# Side-chain replacements in a minibinder against UPF0125 protein CEK71_16940

An arginine flanked by two glutamates marks the binding site on the Pseudomonadota UPF0125 protein CEK71_16940, a surface of strands bordered by loops.

Target sequence: MSEPLHIEVGYATPDRQFLITVELPAPATAAAAVHASGITQQCPELAEASLNVGIFGRMVSLTQPLKDGDRVEIYRPLYHDPKEARRQRAAK

Starting 64-residue minibinder: SRLEELERMAEEVRRADRRIVARLRRAIRESGGSPFLKRIARAVKLLFILIRTYLLQEIQKEKQ

Predicted complex (target, then binder):
Amino acid sequence: MSEPLHIEVGYATPDRQFLITVELPAPATAAAAVHASGITQQCPELAEASLNVGIFGRMVSLTQPLKDGDRVEIYRPLYHDPKEARRQRAAK
Amino acid sequence: SRLEELERMAEEVRRADRRIVARLRRAIRESGGSPFLKRIARAVKLLFILIRTYLLQEIQKEKQ
Repeated sequence: MSEPLHIEVGYATPDRQFLITVELPAPATAAAAVHASGITQQCPELAEASLNVGIFGRMVSLTQPLKDGDRVEIYRPLYHDPKEARRQRAAK
Repeated sequence: SRLEELERMAEEVRRADRRIVARLRRAIRESGGSPFLKRIARAVKLLFILIRTYLLQEIQKEKQ
């Protein structure tokens, strides 16, 4: 009988700020926390981009196991894939 | 170097984040769940996320 993990999922820019608390059964990953939070549905730009995530400022993969009290932070990608951008432009 | 300075700043921000949030969590517990302290804690957490977003972007630029 493990206790659930209490996880925060956060995303902040000057224009938008989200901080959502979720409870997840252990074990859980950063991906599970992001999905459980519903943050990508509230913020559509996050659903259309690859996500960079971290735990207290340490960049991690979406498969990173979480510990109770972790804060998963979503960082908007600074770089986009030039190949993907050109492909989207050409596809119109 | 600038990269080393940015990484040191990021570590200092990590330590401050953990320390301040822990103190706010304790204060909220001792206050019986003060809504005011909860609003302060939320604002502080969002501020740290914003600062870290900027620092990580600058670190990535330096690794180019």

All structures and outcomes here were computed by a prediction model, with nothing measured experimentally. Each candidate carried replacements in the binder and was compared with the reference, the best design so far.

## Leucine 56 to lysine

The binder's Leu56, on helix 2, rested against target Met59 and Tyr75. Lysine left predicted binding about level. It kept both contacts and hydrogen-bonded to the target's Gly57 backbone, its long stem probably standing in for leucine.

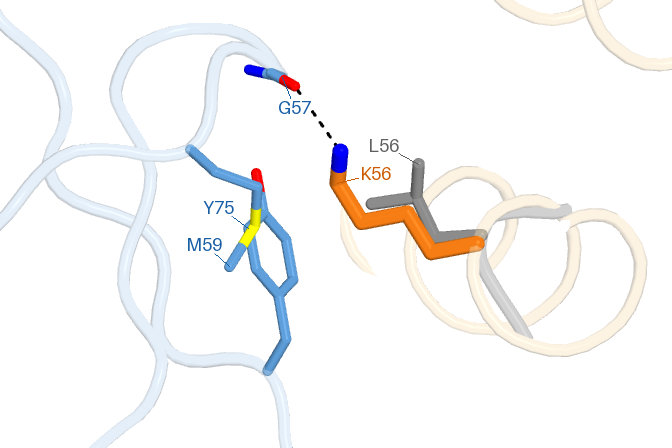
Leucine 56 to lysine near target Gly57, Met59 and Tyr75, with the old binder overlaid on the new pose (old side chain gray, new orange, target blue). The close-ups each come from a single predicted structure, whose polar contacts are dashed; the text counts only contacts that most of the models share.

## Lysine 45 to arginine

Binder Lys45 formed a salt bridge with target Glu8 and touched Leu19 and Arg71. With arginine, the modelled interaction got weaker. The same contacts persisted, leaving the loss unexplained.

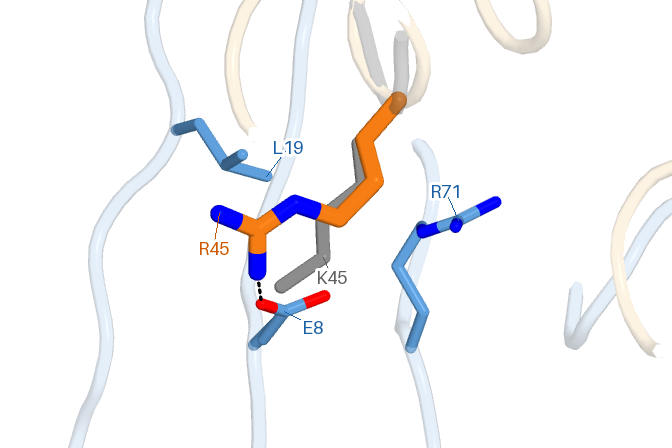
Lysine 45 to arginine, with target Glu8, Leu19 and Arg71.

## Leucine 50 to tryptophan

The binder's Leu50 covered target Ala12, Thr13 and Pro14. The tryptophan candidate was a poorer predicted binder. Its ring met the same residues, suggesting extra bulk with nothing more to grip.

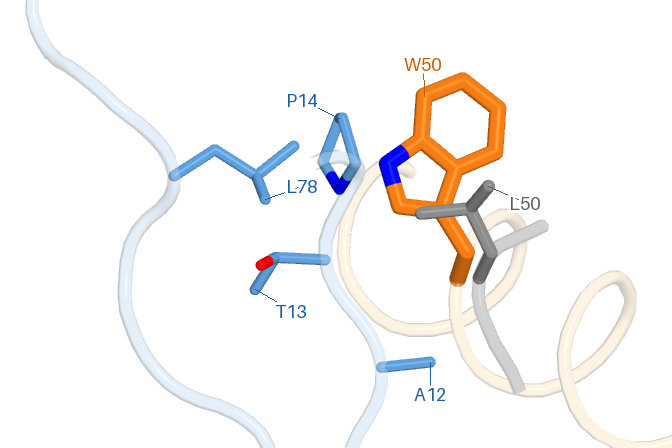
Leucine 50 to tryptophan, beside target Ala12, Thr13 and Pro14.

## Leucine 46 to tryptophan

Binder Leu46 lay against the target's strand residues Gln17 and Leu19. Tryptophan was predicted to diminish binding. Only the Gln17 contact survived, perhaps because the rigid ring could not settle where leucine had.

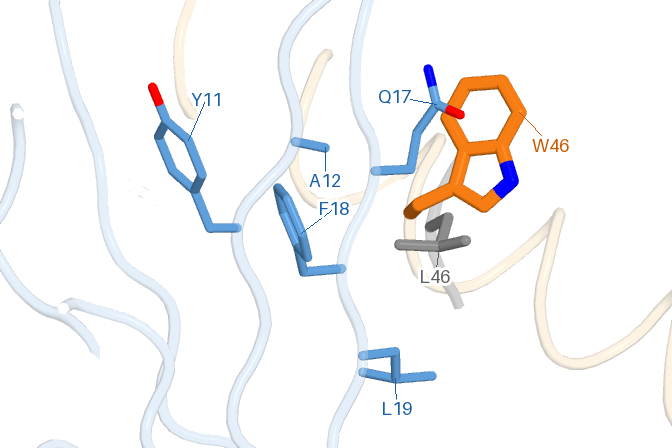
Leucine 46 to tryptophan, near target Gln17, Phe18 and Leu19.

## Threonine 53 to tryptophan

Binder Thr53 only grazed target Ala12 and Tyr75. The modelled interface deteriorated with tryptophan. Although the ring reached target Thr13, Pro14 and Leu78, it may have been too large to sit comfortably.

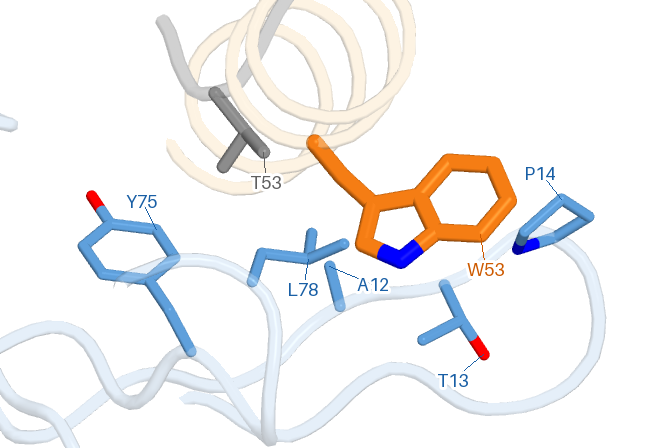
Threonine 53 to tryptophan, among target Thr13, Pro14, Tyr75 and Leu78.

## Glutamate 12 to phenylalanine

Glu12, on the binder's helix 1, had no lasting contact with the target. Phenylalanine was predicted to boost binding, and this candidate became the reference. The ring made no steady contact either, so any benefit was presumably indirect.

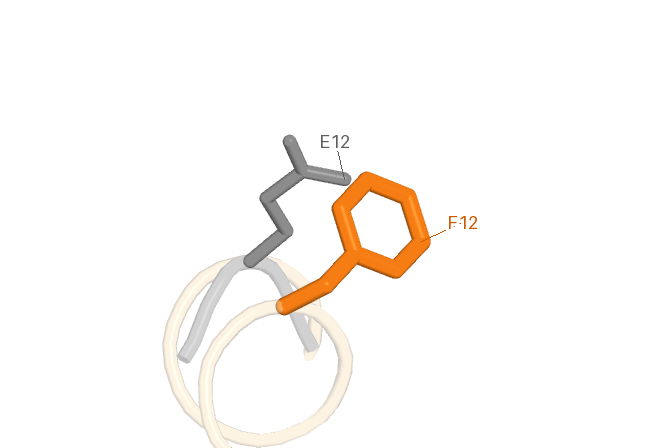
Glutamate 12 to phenylalanine, with no target residue close enough to draw.

## Glutamate 58 to asparagine

Binder Glu58 hydrogen-bonded to target Tyr79. Asparagine made the modelled interaction weaker. The bond disappeared, probably because the shorter, neutral side chain could not reach the tyrosine.

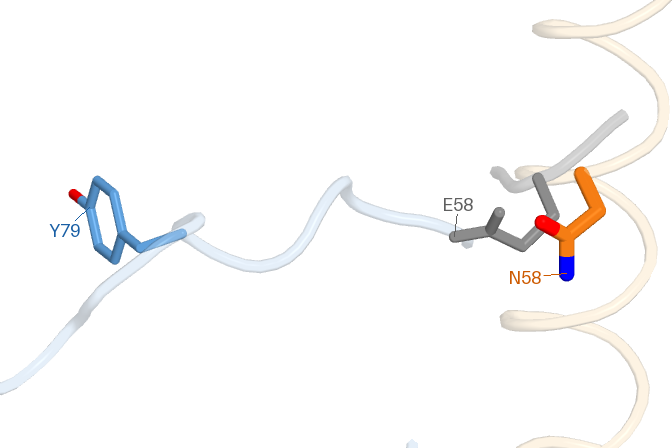
Glutamate 58 to asparagine, with target Tyr79.

## Arginine 42 to lysine

The binder's Arg42 leaned on target Leu19 and hydrogen-bonded to its backbone. Predicted binding was essentially unchanged with lysine. The packing remained without the bond, suggesting that the bond contributed little.

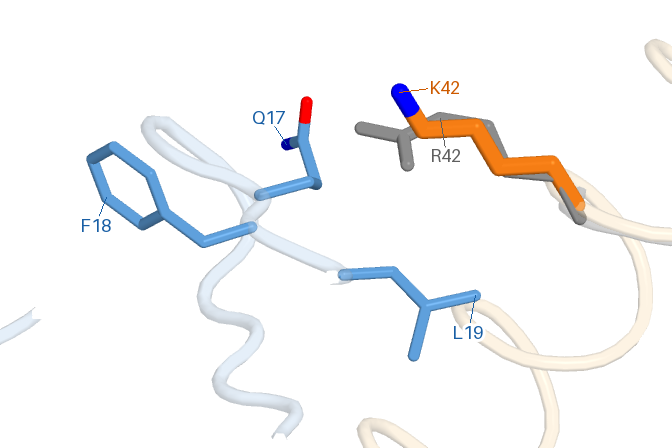
Arginine 42 to lysine, beside target Gln17, Phe18 and Leu19.

## Arginine 52 to proline and threonine 53 to methionine

Binder Arg52 touched target Gly57 and Tyr75 and paired with Glu73, close to the like-charged Arg71. Binder Thr53 skimmed target Ala12 and Ile74 through Arg76. With both replaced, the modelled interface deteriorated sharply.

Proline retained only Gly57, methionine met Tyr75, and binder residues 42, 45 and 46 lost contacts. Proline may have distorted helix 2, though this pairing could not isolate its effect.

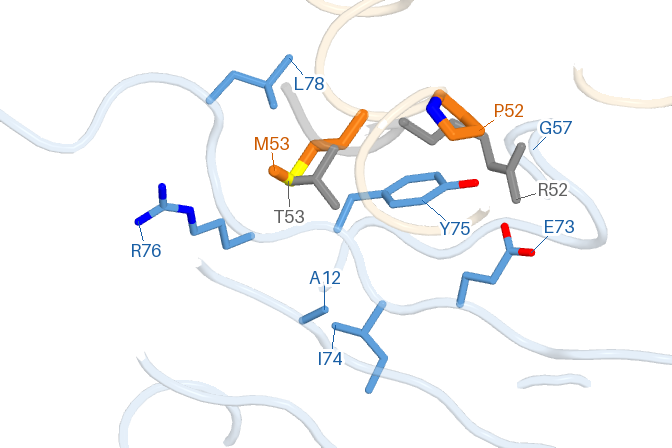
Arginine 52 to proline and threonine 53 to methionine, near target Gly57, Glu73 and Tyr75.

## Arginine 14 to tryptophan and glutamate 58 to isoleucine

Binder Arg14 lay against target Phe56, while binder Glu58 bonded to target Tyr79. The double replacement gave a poorer predicted binder. Tryptophan still touched Phe56, but isoleucine had no steady partner. As with asparagine, losing the Tyr79 bond may have contributed.

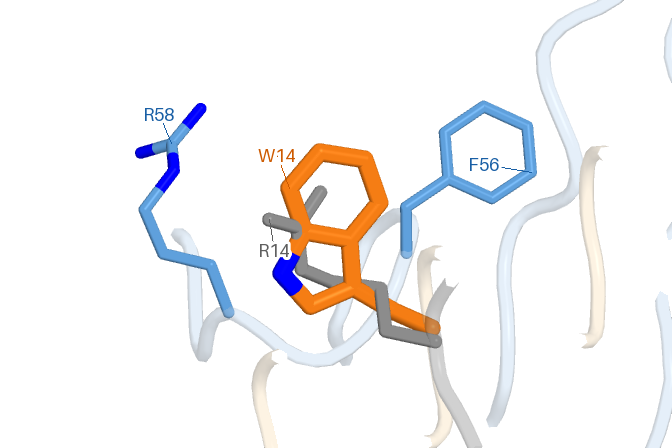
Arginine 14 to tryptophan, with target Phe56 and Arg58.

## Threonine 53 to methionine

Binder Thr53, lightly touching target Ala12 and Ile74 through Arg76, was now replaced alone. The modelled interaction got weaker. Methionine reached target Thr13, and binder Arg52 gained a hydrogen bond to target Tyr75. Together with the tryptophan result, this suggested limited room here.

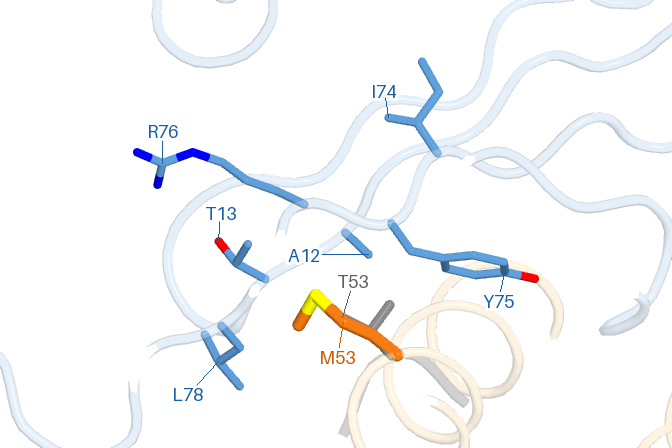
Threonine 53 to methionine, among target Ala12, Thr13 and Tyr75.

## Arginine 42 to tryptophan and glutamine 57 to leucine

Binder Arg42 and Gln57 hydrogen-bonded to the target backbone at Leu19 and Leu78, respectively, and the glutamine also touched target Pro77. The replacements were predicted to diminish binding greatly. Each new side chain met the corresponding leucine without bonding to it. Added bulk or lost polar contacts could have been responsible.

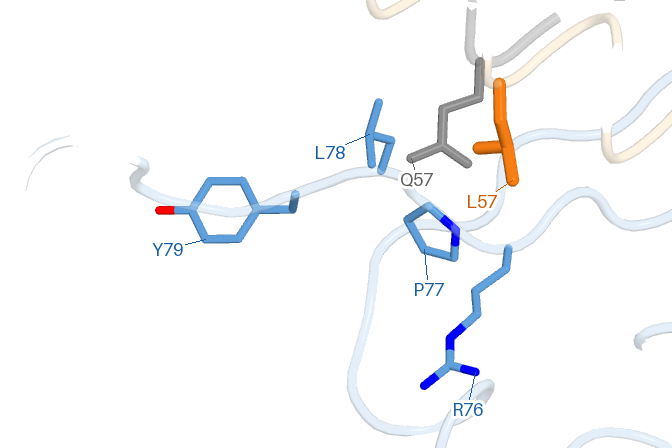
Glutamine 57 to leucine, alongside target Arg76 through Tyr79.

## Aspartate 17 to tyrosine

Binder Asp17 formed a salt bridge with target Arg71, near the like-charged Glu73. Tyrosine produced a far poorer predicted binder. It hydrogen-bonded to both residues and touched target Phe56, but binder Lys45, Leu46 and Ile49 each lost a packing contact. The new bonds apparently could not repay the lost charge pair and disturbed packing.

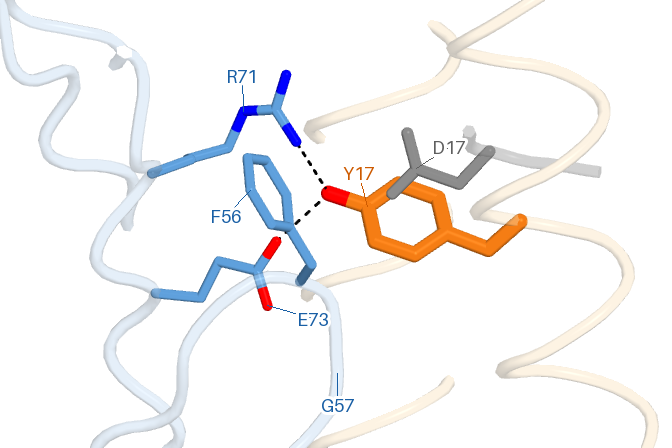
Aspartate 17 to tyrosine, with target Phe56, Arg71 and Glu73.

## Arginine 52 to methionine

Binder Arg52 lay on target Gly57 and Tyr75, attracted by Glu73 but close to positive Arg71. With methionine the modelled interface improved, and this candidate became the reference.

Methionine kept the packing, and binder Glu11 gained a salt bridge with target Arg58. Unlike proline, methionine suits a helix, and relief from repulsion may have outweighed losing the Glu73 bridge.

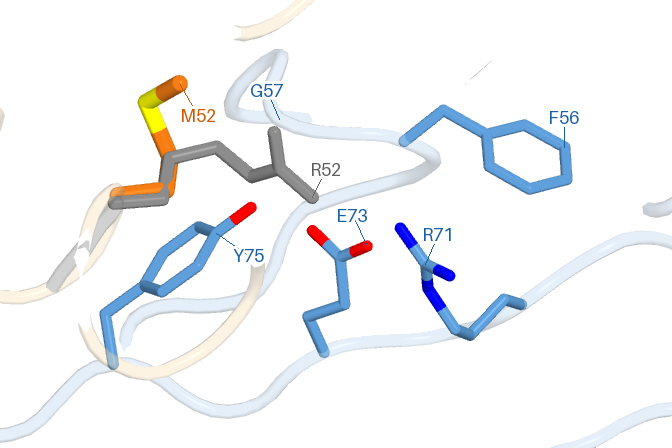
Arginine 52 to methionine, near target Gly57, Arg71, Glu73 and Tyr75.

## Leucine 56 to isoleucine

Binder Leu56 still contacted target Met59 and Tyr75. With isoleucine, the modelled interaction held steady. Both contacts remained, as with lysine, so this patch seemed to accept differently shaped aliphatic chains.

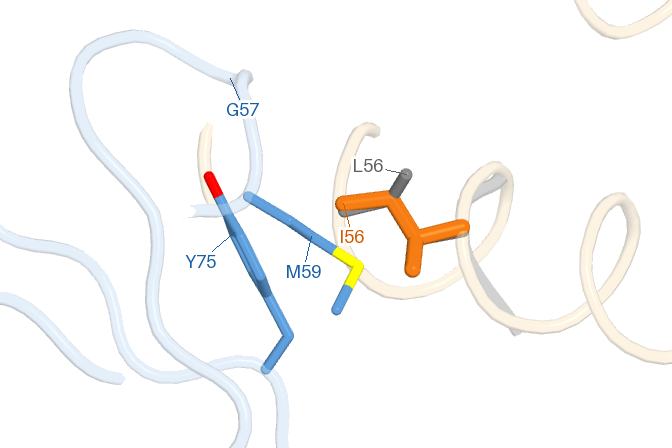
Leucine 56 to isoleucine, beside target Gly57, Met59 and Tyr75.

## Arginine 14 to glutamate

Binder Arg14 now hydrogen-bonded to the target's Gly57 backbone and lay against Arg58 despite their shared charge. Glutamate made the modelled interaction much weaker. It touched target Phe56 and paired with Arg58, but the backbone bond and binder Glu11's salt bridge vanished, probably costing more than the new pair supplied.

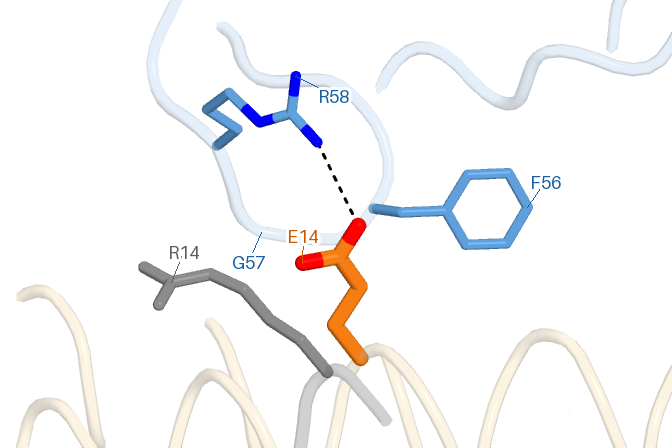
Arginine 14 to glutamate, with target Phe56, Gly57 and Arg58.

## Glutamine 57 to tyrosine and glutamine 60 to glutamate

In this reference, binder Gln57 merely brushed target Arg76 through Leu78, and binder Gln60 had no steady partner. Replacing both made little difference to predicted binding. Tyrosine settled against target Leu78 while glutamate stayed free, suggesting little to gain from packing at this edge.

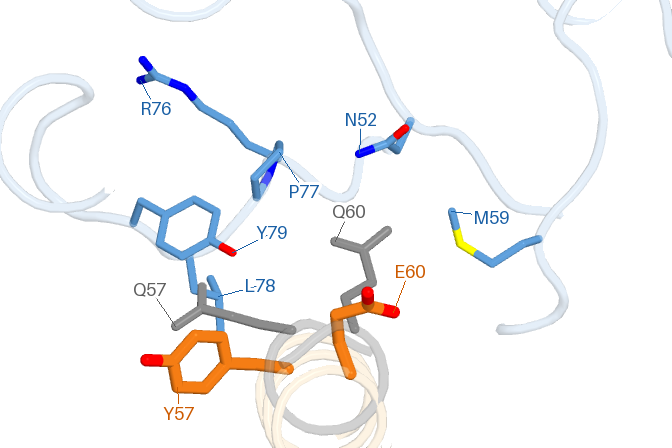
Glutamine 57 to tyrosine and glutamine 60 to glutamate, near target Met59 and Arg76 through Tyr79.

## Glutamate 4 to alanine and valine 13 to alanine

Neither Glu4 nor Val13, on the binder's helix 1, consistently touched the target. With two alanines the modelled interaction got stronger, and both were kept.

Neither alanine made steady contact, but binder Phe48 now packed against target Phe56, Gly57 and Glu73. Alanine favors helices and may have let the binder settle differently, although neither replacement could be credited alone.

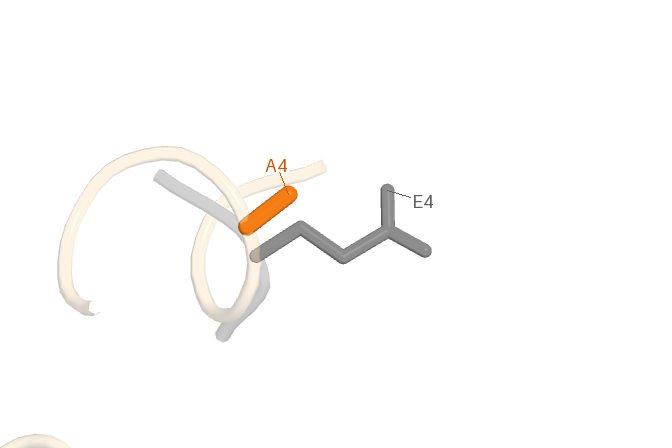
Glutamate 4 to alanine, with no target residue near enough to show.

## What the target wants from a binder

The last candidate was the best overall, and a far better predicted binder than the start. It combined glutamate 4 to alanine, glutamate 12 to phenylalanine, valine 13 to alanine and arginine 52 to methionine.

Final sequence: SRLAELERMAEFARRADRRIVARLRRAIRESGGSPFLKRIARAVKLLFILIMTYLLQEIQKEKQ

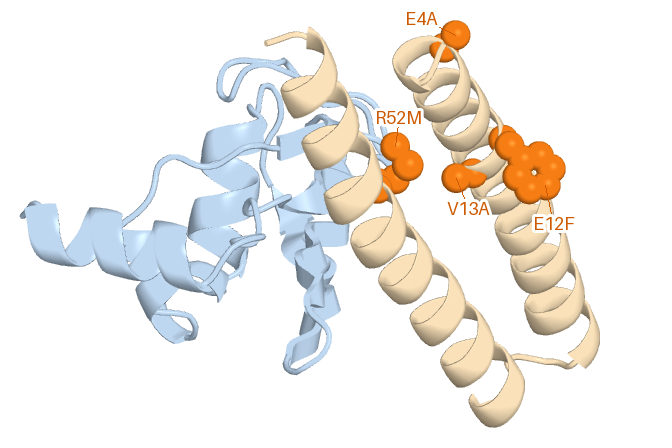
The final complex, with the target pale blue, the binder pale orange and the changed side chains as orange spheres.

The predictions favored a hydrophobic face on the binder's helix 2. Its Leu46, Ile49 and Leu50 covered the target's strands and adjoining turn, while its Phe48, Met52 and the more tolerant position 56 met the loops around target Gly57 and Tyr75.

Around that face, they favored keeping the binder's polar partners: Asp17 for target Arg71, Lys45 for target Glu8, Arg14 for the target's Gly57 backbone, and Glu58, which had bonded to target Tyr79 in an earlier reference. Positions outside the contact surface also offered gains.

They disfavored tryptophan at binder positions 46 and 50, larger side chains at 53, an acid at 14, tyrosine at 17 and probably proline within helix 2. Extra contacts alone were a poor guide to stronger predicted binding.